# Mutating a nanobody against the Pam3 gp18 domain-containing protein

The target was the cyanophage baseplate Pam3 plug gp18 domain-containing protein from Mannheimia.

Target sequence: MDLYHIPLKAVANQRVHCQIEGQELEITLHTRLDNRLYISLKCNKQPIVYNRICQNLTPLIDVDYLPIKGVLFFRDSQGNQDPDYKELGKRYRLYWGG

Starting nanobody, numbered sequentially along the chain: EVQLVESGGGVVQPGGSLRLSCAASGSITNPDIMAWYRQAPGKQRELVALIFFNGFTRSADSVKGRFTISRVNAKDTVYLQMNSLRPEDTALYYCYMRVLRGDPSPEYWGQGTLVTVSS

In silico complex, binder last:
């Protein structure tokens, strides 16, 4: 499995643009009042995920019918905690697997 | 070197069932991802199913509802239950495991077990 580590900044809100194998991916991350991290995604300008809570080792693209070659997920590199904004990009790493 | 060893392949009639299993020959210590890949004659290797350490799974559309991946974390063992087998499922099936703790993240491949579905 080829994994791409998507670089993130340790901030409460951000929008990241990247390309993976010719697909334009727009990632919007924001921290809400529950102090939890949420994600919205566009792939080639098409919205595919809206305001999903981020959980450790939990696929973020929930189109139920996603071809198996694309998995987006967070991994806590030091334990099994859900990501929060304070350690994004270091402890809490976002991967795309294709 | 750690190697993954698959078992459970064989010849089966269409509509039949097989269960594949895979275990490490040494210690890998809690792989984050375990998966099954397959390669049919003349085709590219493709992902069949994956399972995360916490039990979340994904399957290829072609096997959804027929194949079920599972794992036993205490044994670093992954299984593929294959039901309603079709001739199109004929392939060499490979076990895969990946650790995402650390940098770089080590990955491991099995040598494959042959599944033949023939009428």
């Amino acid at each position: 499995m080829d994994l791409y580590h998507i670089p993130l900044k340790a901030v409460a809100n951000q929008r990241v643009h990247c390309q993976i194998e010719g697909q334009e991916l727009e990632i919007t991350l924001h921290t809400r009042l529950d102090n939890r991290l949420y994600i919205s995604l566009k792939c080639n300008k098409q919205p595919i995920v809206y305001n999903r809570i981020c959980q450790n080792l939990t696929p973020l693209i929930d189109v139920d019918y996603l071809p198996i070659k694309g998995v987006l997920f967070f991994r806590d590199s030091q334990g099994n905690q859900d990501p929060d904004y304070k350690e994004l990009g270091k402890r809490y790493r976002l991967y795309w697997g294709g | 070197e750690v190697q993954l060893v698959e078992s459970g392949g064989g010849v089966v009639q269409p509509g039949g069932s097989l269960r594949l299993s895979c275990a490490a020959s040494g210690s890998i210590t809690n792989p984050d991802i375990m998966a099954w890949y397959r390669q049919a004659p003349g085709k590219q290797r493709e992902l069949v199913a994956l399972i995360f350490f916490n039990g979340f799974t994904r399957s290829a559309d072609s096997v959804k509802g027929r194949f079920t991946i599972s794992r036993v974390n205490a044994k670093d063992t992954v299984y593929l239950q294959m039901n309603s087998l079709r001739p199109e499922d004929t392939a060499l099936y490979y076990c895969y495991m990946r650790v995402l703790r650390g940098d770089p993240s080590p990955e491991y491949w099995g040598q494959g077990t042959l599944v033949t579905v023939s009428s």

All structures and binding outcomes here were computed, and none came from an experiment.

## F56→V/L100→Y/E107→Y

What F56→V/L100→Y/E107→Y did to predicted binding, relative to the starting design, was reduce it sharply. In the binder, F56 of CDR2 had rested on target T58 and P59, and L100 of CDR3 on target L3, F73 and R75, while E107 had only grazed target M1. The mutant had no reliable pose, so contacts could not explain the loss.

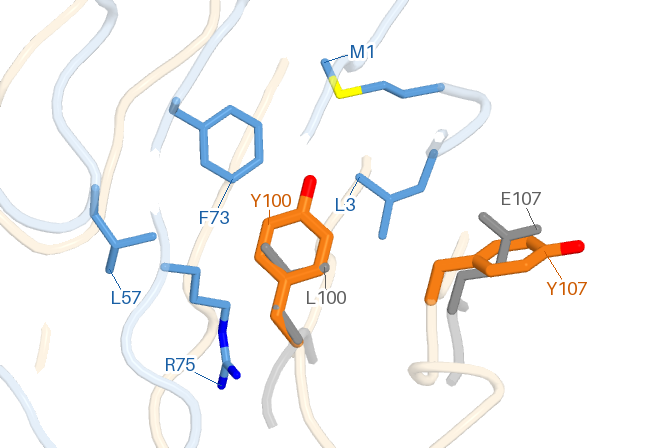
L100→Y and E107→Y near target M1, L3, F73 and R75, with old side chains gray, new ones orange and target residues blue. Dashes in these pictures mark polar contacts in a single prediction; the text follows the consensus of the predictions, so the two can differ.

## F56→N/G102→L/E107→Q

Carrying F56→N/G102→L/E107→Q, the nanobody was predicted to bind far more strongly than the starting design. Binder position 56 exchanged ring packing for hydrogen bonds to target T58 and the backbone of target L57, suggesting that this loop suited a small polar partner. In CDR3, L102 found no steady contact and Q107 still only grazed target M1. No mutation was tested alone, and all three were carried forward.

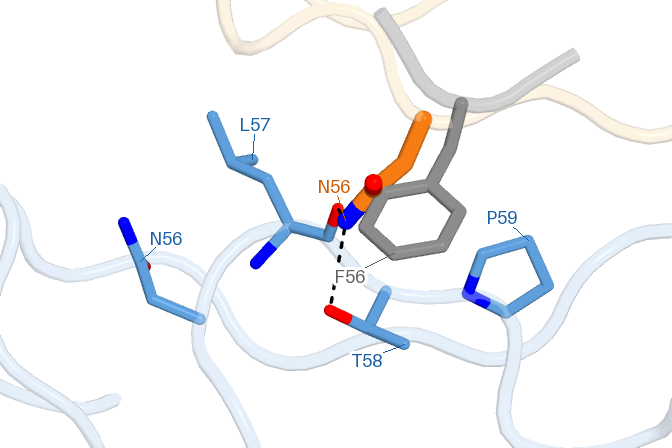
Binder F56→N beside target N56, L57, T58 and P59.

## F52→V/R58→Y

Note on F52→V/R58→Y: predicted binding fell far below that of the best design so far. In CDR2, F52 had covered a hydrophobic patch of target L57, P59, V71 and F73. Binder R58 had hydrogen-bonded to the backbone of target I61, V63 and G70 and formed a salt bridge with target D64. The mutant could not be placed with confidence, and either mutation might have been responsible.

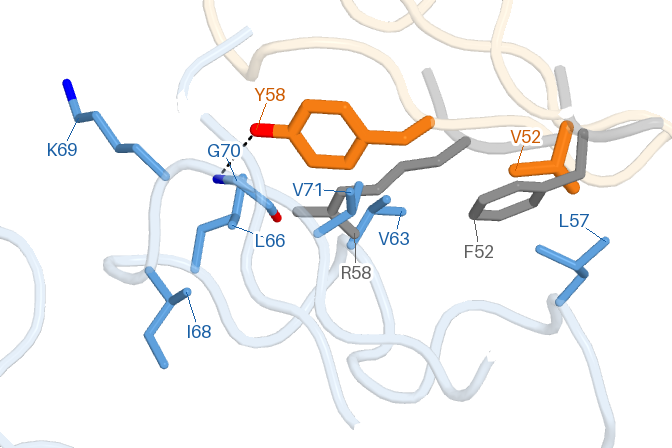
F52→V and R58→Y with target L57, V63, G70 and V71.

## R98→L

From what the model said, R98→L likely enhanced binding. This CDR3 position gave up a hydrogen bond to the backbone of target M1 but stayed against target L3. Binder Q107 now bonded to that backbone, while binder F52 gained contact with target T58 and binder L100 with target Y95. Leucine plausibly suited its nonpolar neighbour better than a long, charged arginine had. The mutation was kept.

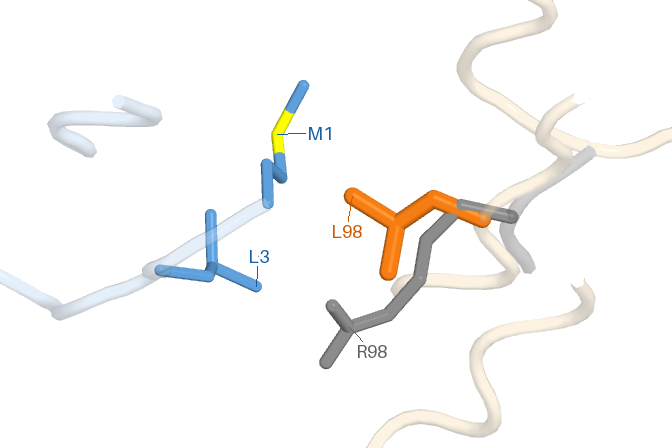
R98→L beside target M1 and L3.

## F52→N

The effect of F52→N on computed binding, relative to the best design so far, was a large reduction. The binder's phenylalanine had spanned target L57, T58, P59, V71 and F73, whereas asparagine reached only P59. The pose shifted, and binder D32 lost its salt bridge to target R75. A small amide apparently could not anchor the binder on this hydrophobic patch.

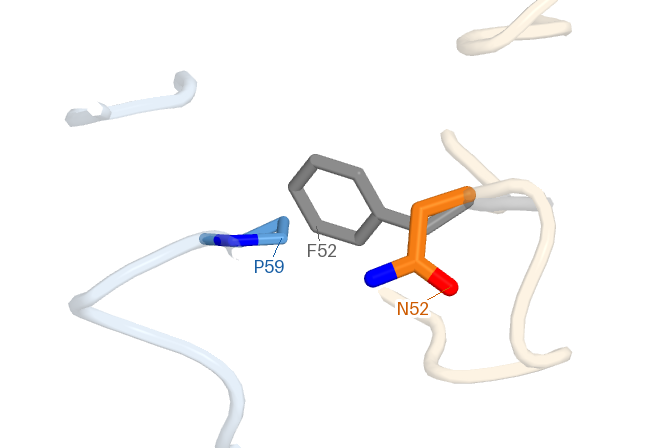
F52→N near target P59, with the old binder laid onto the new pose.

## N56→F/R58→K/L98→V

With N56→F/R58→K/L98→V, the nanobody was expected to be a much weaker binder than the best design so far. Restoring binder F56 traded the hydrogen bonds to target L57 and T58 for packing. Binder K58 lay against target G70 without arginine's backbone bonds or salt bridge, and the shorter V98 hardly reached target L3. All three sites lost interactions, so the cost could not be assigned to one.

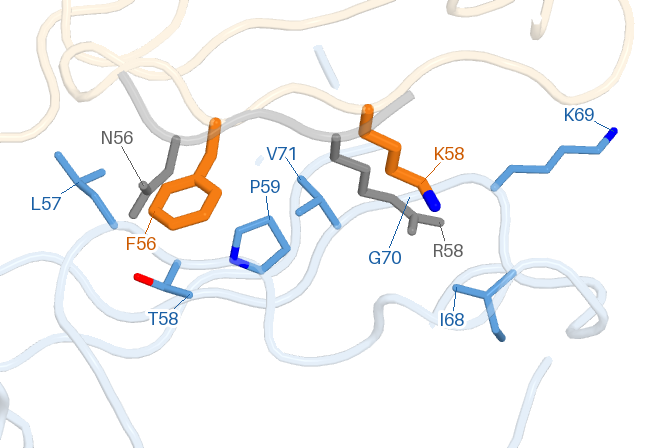
N56→F and R58→K with target L57, T58, P59, G70 and V71.

## L98→F

Note on L98→F: modelled binding went down steeply. Binder F98 lay against target L3 just as leucine had, so the contacts did not explain the drop. The rigid ring may have been a poor fit for the space beside the target's N-terminus.

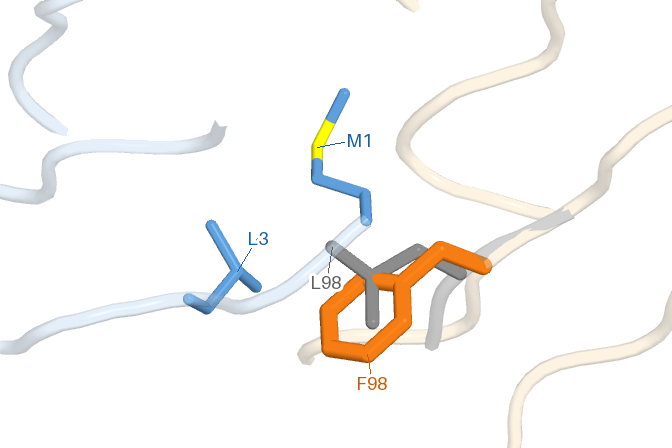
L98→F beside target M1 and L3.

## L50→D/N56→Q/R101→L

According to the model, L50→D/N56→Q/R101→L likely diminished binding greatly. In CDR2, D50 lost leucine's contact with target V71, and Q56 touched target P59 without making asparagine's hydrogen bonds. In CDR3, L101 gained packing on target R75 and S77. The missing bonds and a charge at a formerly hydrophobic contact may have outweighed that gain.

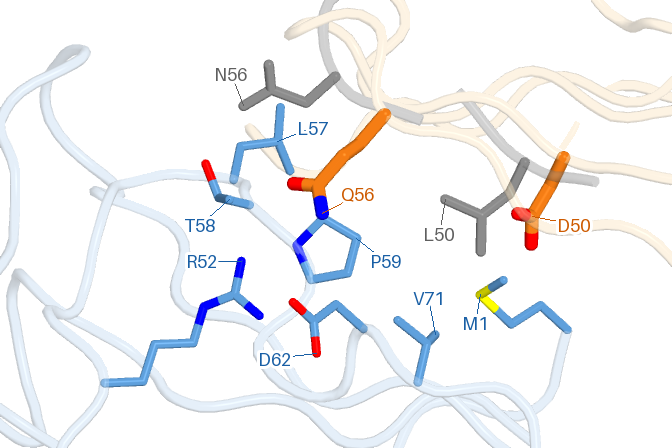
L50→D and N56→Q with target M1, L57, T58, P59 and V71.

## F53→L

What F53→L did to predicted binding was essentially nothing. Both side chains at this CDR2 position only brushed target L57, so there was probably little to lose by removing the ring. The best design so far retained F53.

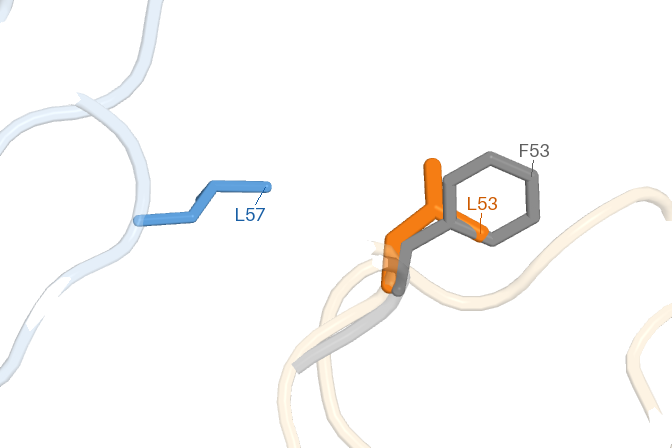
F53→L beside target L57.

## N54→V/N56→I/Y96→R

Carrying N54→V/N56→I/Y96→R, the binder was computed to be far weaker than the best design so far. Binder N54 had hydrogen-bonded to the backbone of target N56 and L57, but valine made no lasting contact. Binder I56 touched target P59 instead of bonding to the loop, and R96 in CDR3 swapped packing on target M1 for a bond to its backbone. Replacing both CDR2 amides with side chains unable to hydrogen-bond was a plausible cause.

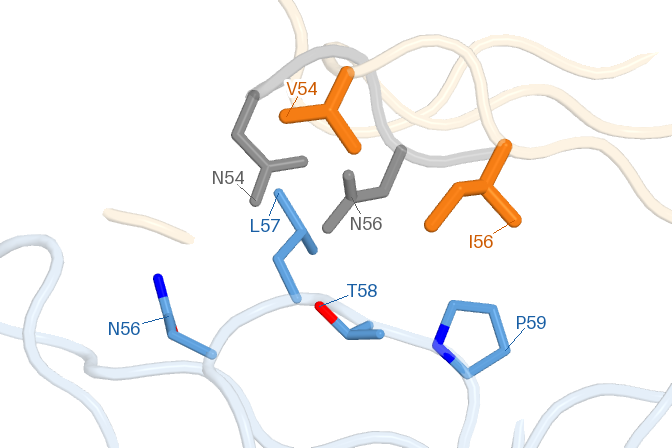
Binder N54→V and N56→I along target N56, L57, T58 and P59.

## F53→K/P104→Y

Note on F53→K/P104→Y: predicted binding went up. Binder K53 settled against target L57, presumably through its hydrocarbon stem, despite the nearby positive charge of target R75. CDR3 position 104 had no stable contact before or after. However, binder L100 and L102 gained backbone hydrogen bonds to target R75 and R93, respectively, and L102 met target S77. Removing proline may have let CDR3 adjust, though neither mutation was isolated. Both were carried forward.

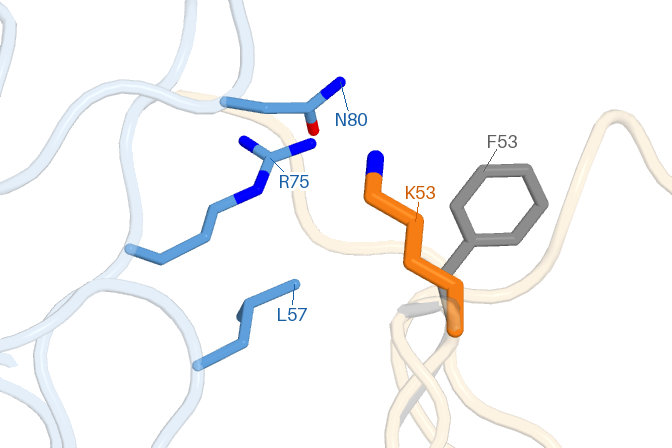
F53→K with target L57, R75 and N80.

## I33→P

The model indicated that I33→P likely diminished binding. In CDR1, I33 had leaned on target M1 and F73, and proline held neither contact. The salt bridge from binder D32 to target R75 also disappeared, as did the packing of binder L50 on target V71. Proline's constrained backbone may have disturbed its neighbours.

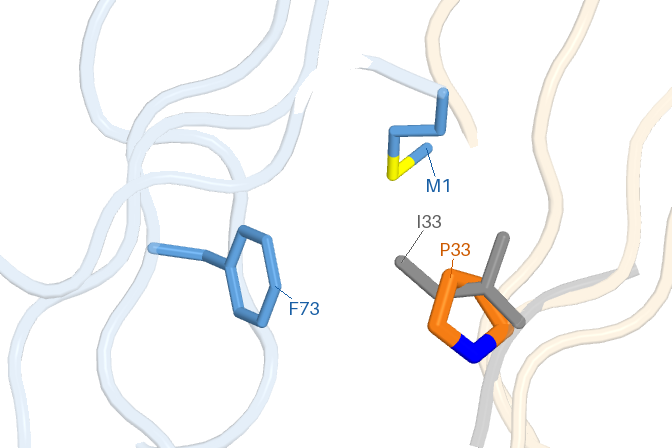
I33→P near target M1 and F73.

## R58→K/L102→G

Relative to the best design so far, R58→K/L102→G did essentially nothing to modelled binding. Binder K58 stayed on target P59 and V71 and bonded to the target backbone at I61 instead of G70. Binder G102 gave up leucine's contacts with target S77 and R93, suggesting that they were dispensable or that their loss was offset. Neither mutation was kept.

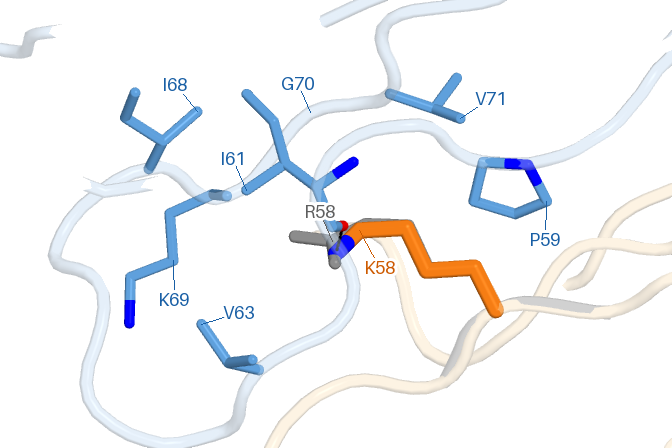
R58→K with target P59, I61, G70 and V71.

## R58→K/V99→F/R101→G

With R58→K/V99→F/R101→G, the nanobody was predicted to bind about as well as the best design so far. Binder K58 preserved the packing on target V71 and the bond to the backbone of target G70. In CDR3, positions 99 and 101 made little or no contact before or after, and L102 lost its packing on target S77 and R93. Lysine again seemed an adequate substitute, but the mutant was not adopted.

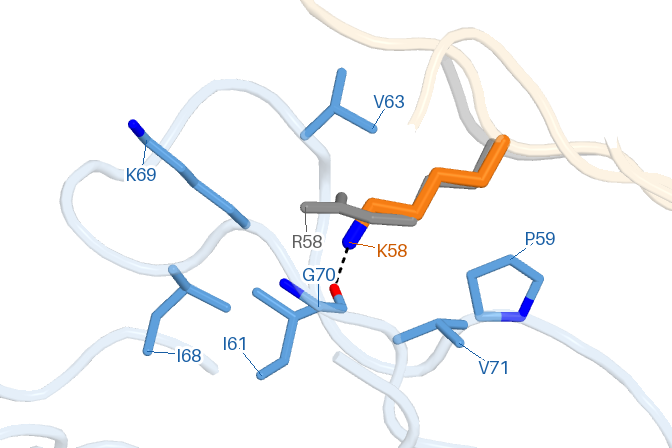
R58→K beside target P59, G70 and V71.

## F52→L

Note on F52→L: computed binding dropped heavily. Binder L52 made no steady contact with the patch that phenylalanine had covered. The pose moved, and binder Y37, N54 and L100 lost hydrogen bonds to the target. Since leucine is also hydrophobic, the site appeared to need the breadth of an aromatic ring.

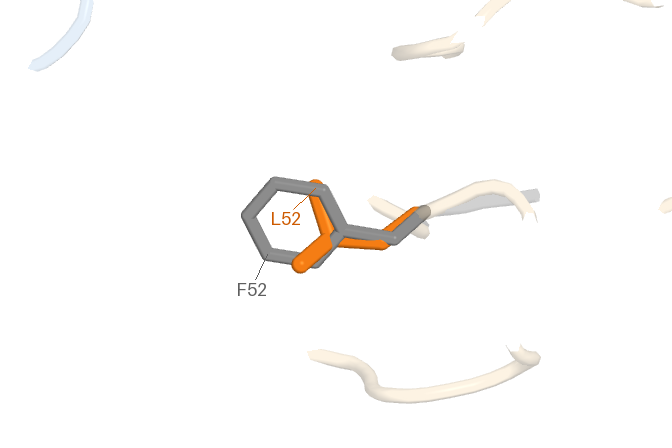
F52→L, with the old binder laid onto the new pose and no target residue close enough to draw.

## N54→H/N56→Q

Going by the model, N54→H/N56→Q likely weakened binding. Binder H54 stayed against target L57 and found a hydrogen bond to target N80, while binder Q56 merely rested on target T58. Neither kept asparagine's bonds to the target backbone, suggesting that side-chain length and geometry mattered as well as polarity.

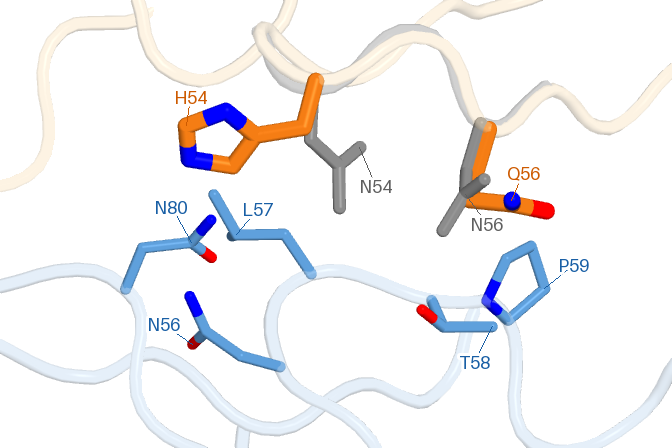
Binder N54→H and N56→Q with target N56, L57, T58 and N80.

## F52→Q/N56→Y/R58→Q

What F52→Q/N56→Y/R58→Q did to expected binding was reduce it severely. The mutations removed the binder's ring from the hydrophobic patch, its amide from beside target L57 and T58, and its arginine from beside target G70. No dependable pose emerged, so the new contacts were unknown, but the outcome agreed with every other replacement of binder F52.

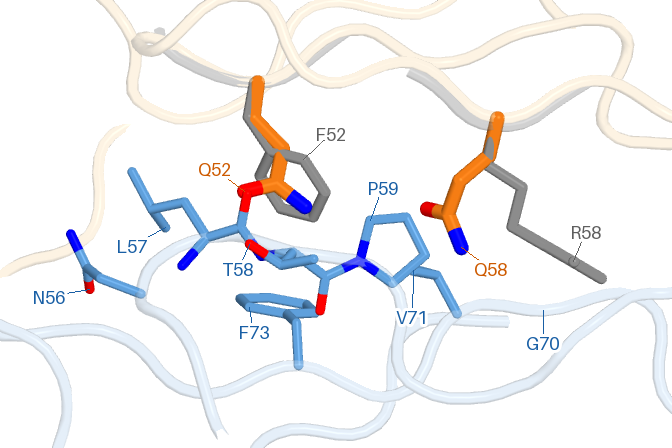
F52→Q and R58→Q near target L57, P59, G70, V71 and F73, with the mutant laid onto the earlier design's pose.

## The final design and what the predictions favored

The best design overall came from the F53→K/P104→Y mutant and carried F53→K/F56→N/R98→L/G102→L/P104→Y/E107→Q. It had a confidently modelled interface and was predicted to bind far better than the starting nanobody.

Final sequence: EVQLVESGGGVVQPGGSLRLSCAASGSITNPDIMAWYRQAPGKQRELVALIFKNGNTRSADSVKGRFTISRVNAKDTVYLQMNSLRPEDTALYYCYMLVLRLDYSPQYWGQGTLVTVSS

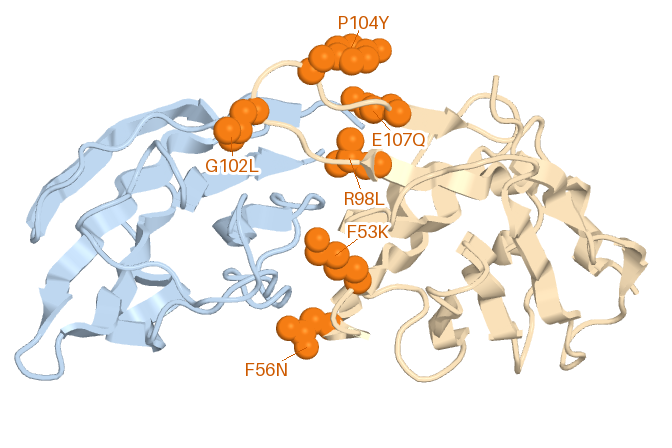
The final complex, with the target pale blue, the binder pale orange and side chains that differ from the start as orange spheres.

The predictions favored a binder anchored by CDR2, with aromatic F52 over target L57, P59, V71 and F73. Beside it, they favored short amides at binder 54 and 56, hydrogen-bonding to the target loop from N56 to T58. Binder 58 suited a long basic side chain reaching the target backbone, with lysine tolerated in two of three combinations.

Around that core, the preferred design placed aliphatic side chains on largely nonpolar surfaces: binder I33 on target M1 and F73, L50 on target V71, and L98 and L100 on target L3. At binder 98, leucine did better than either arginine or phenylalanine. Binder D32 supplied a salt bridge to target R75, while binder 53, 99, 101, 102 and 104 appeared more open to change.

The predictions argued most directly against replacing binder F52, putting phenylalanine at 98 or introducing proline at 33. From combined mutations only, they also argued against giving up the binder's asparagines at 54 and 56 or placing an acidic side chain at 50.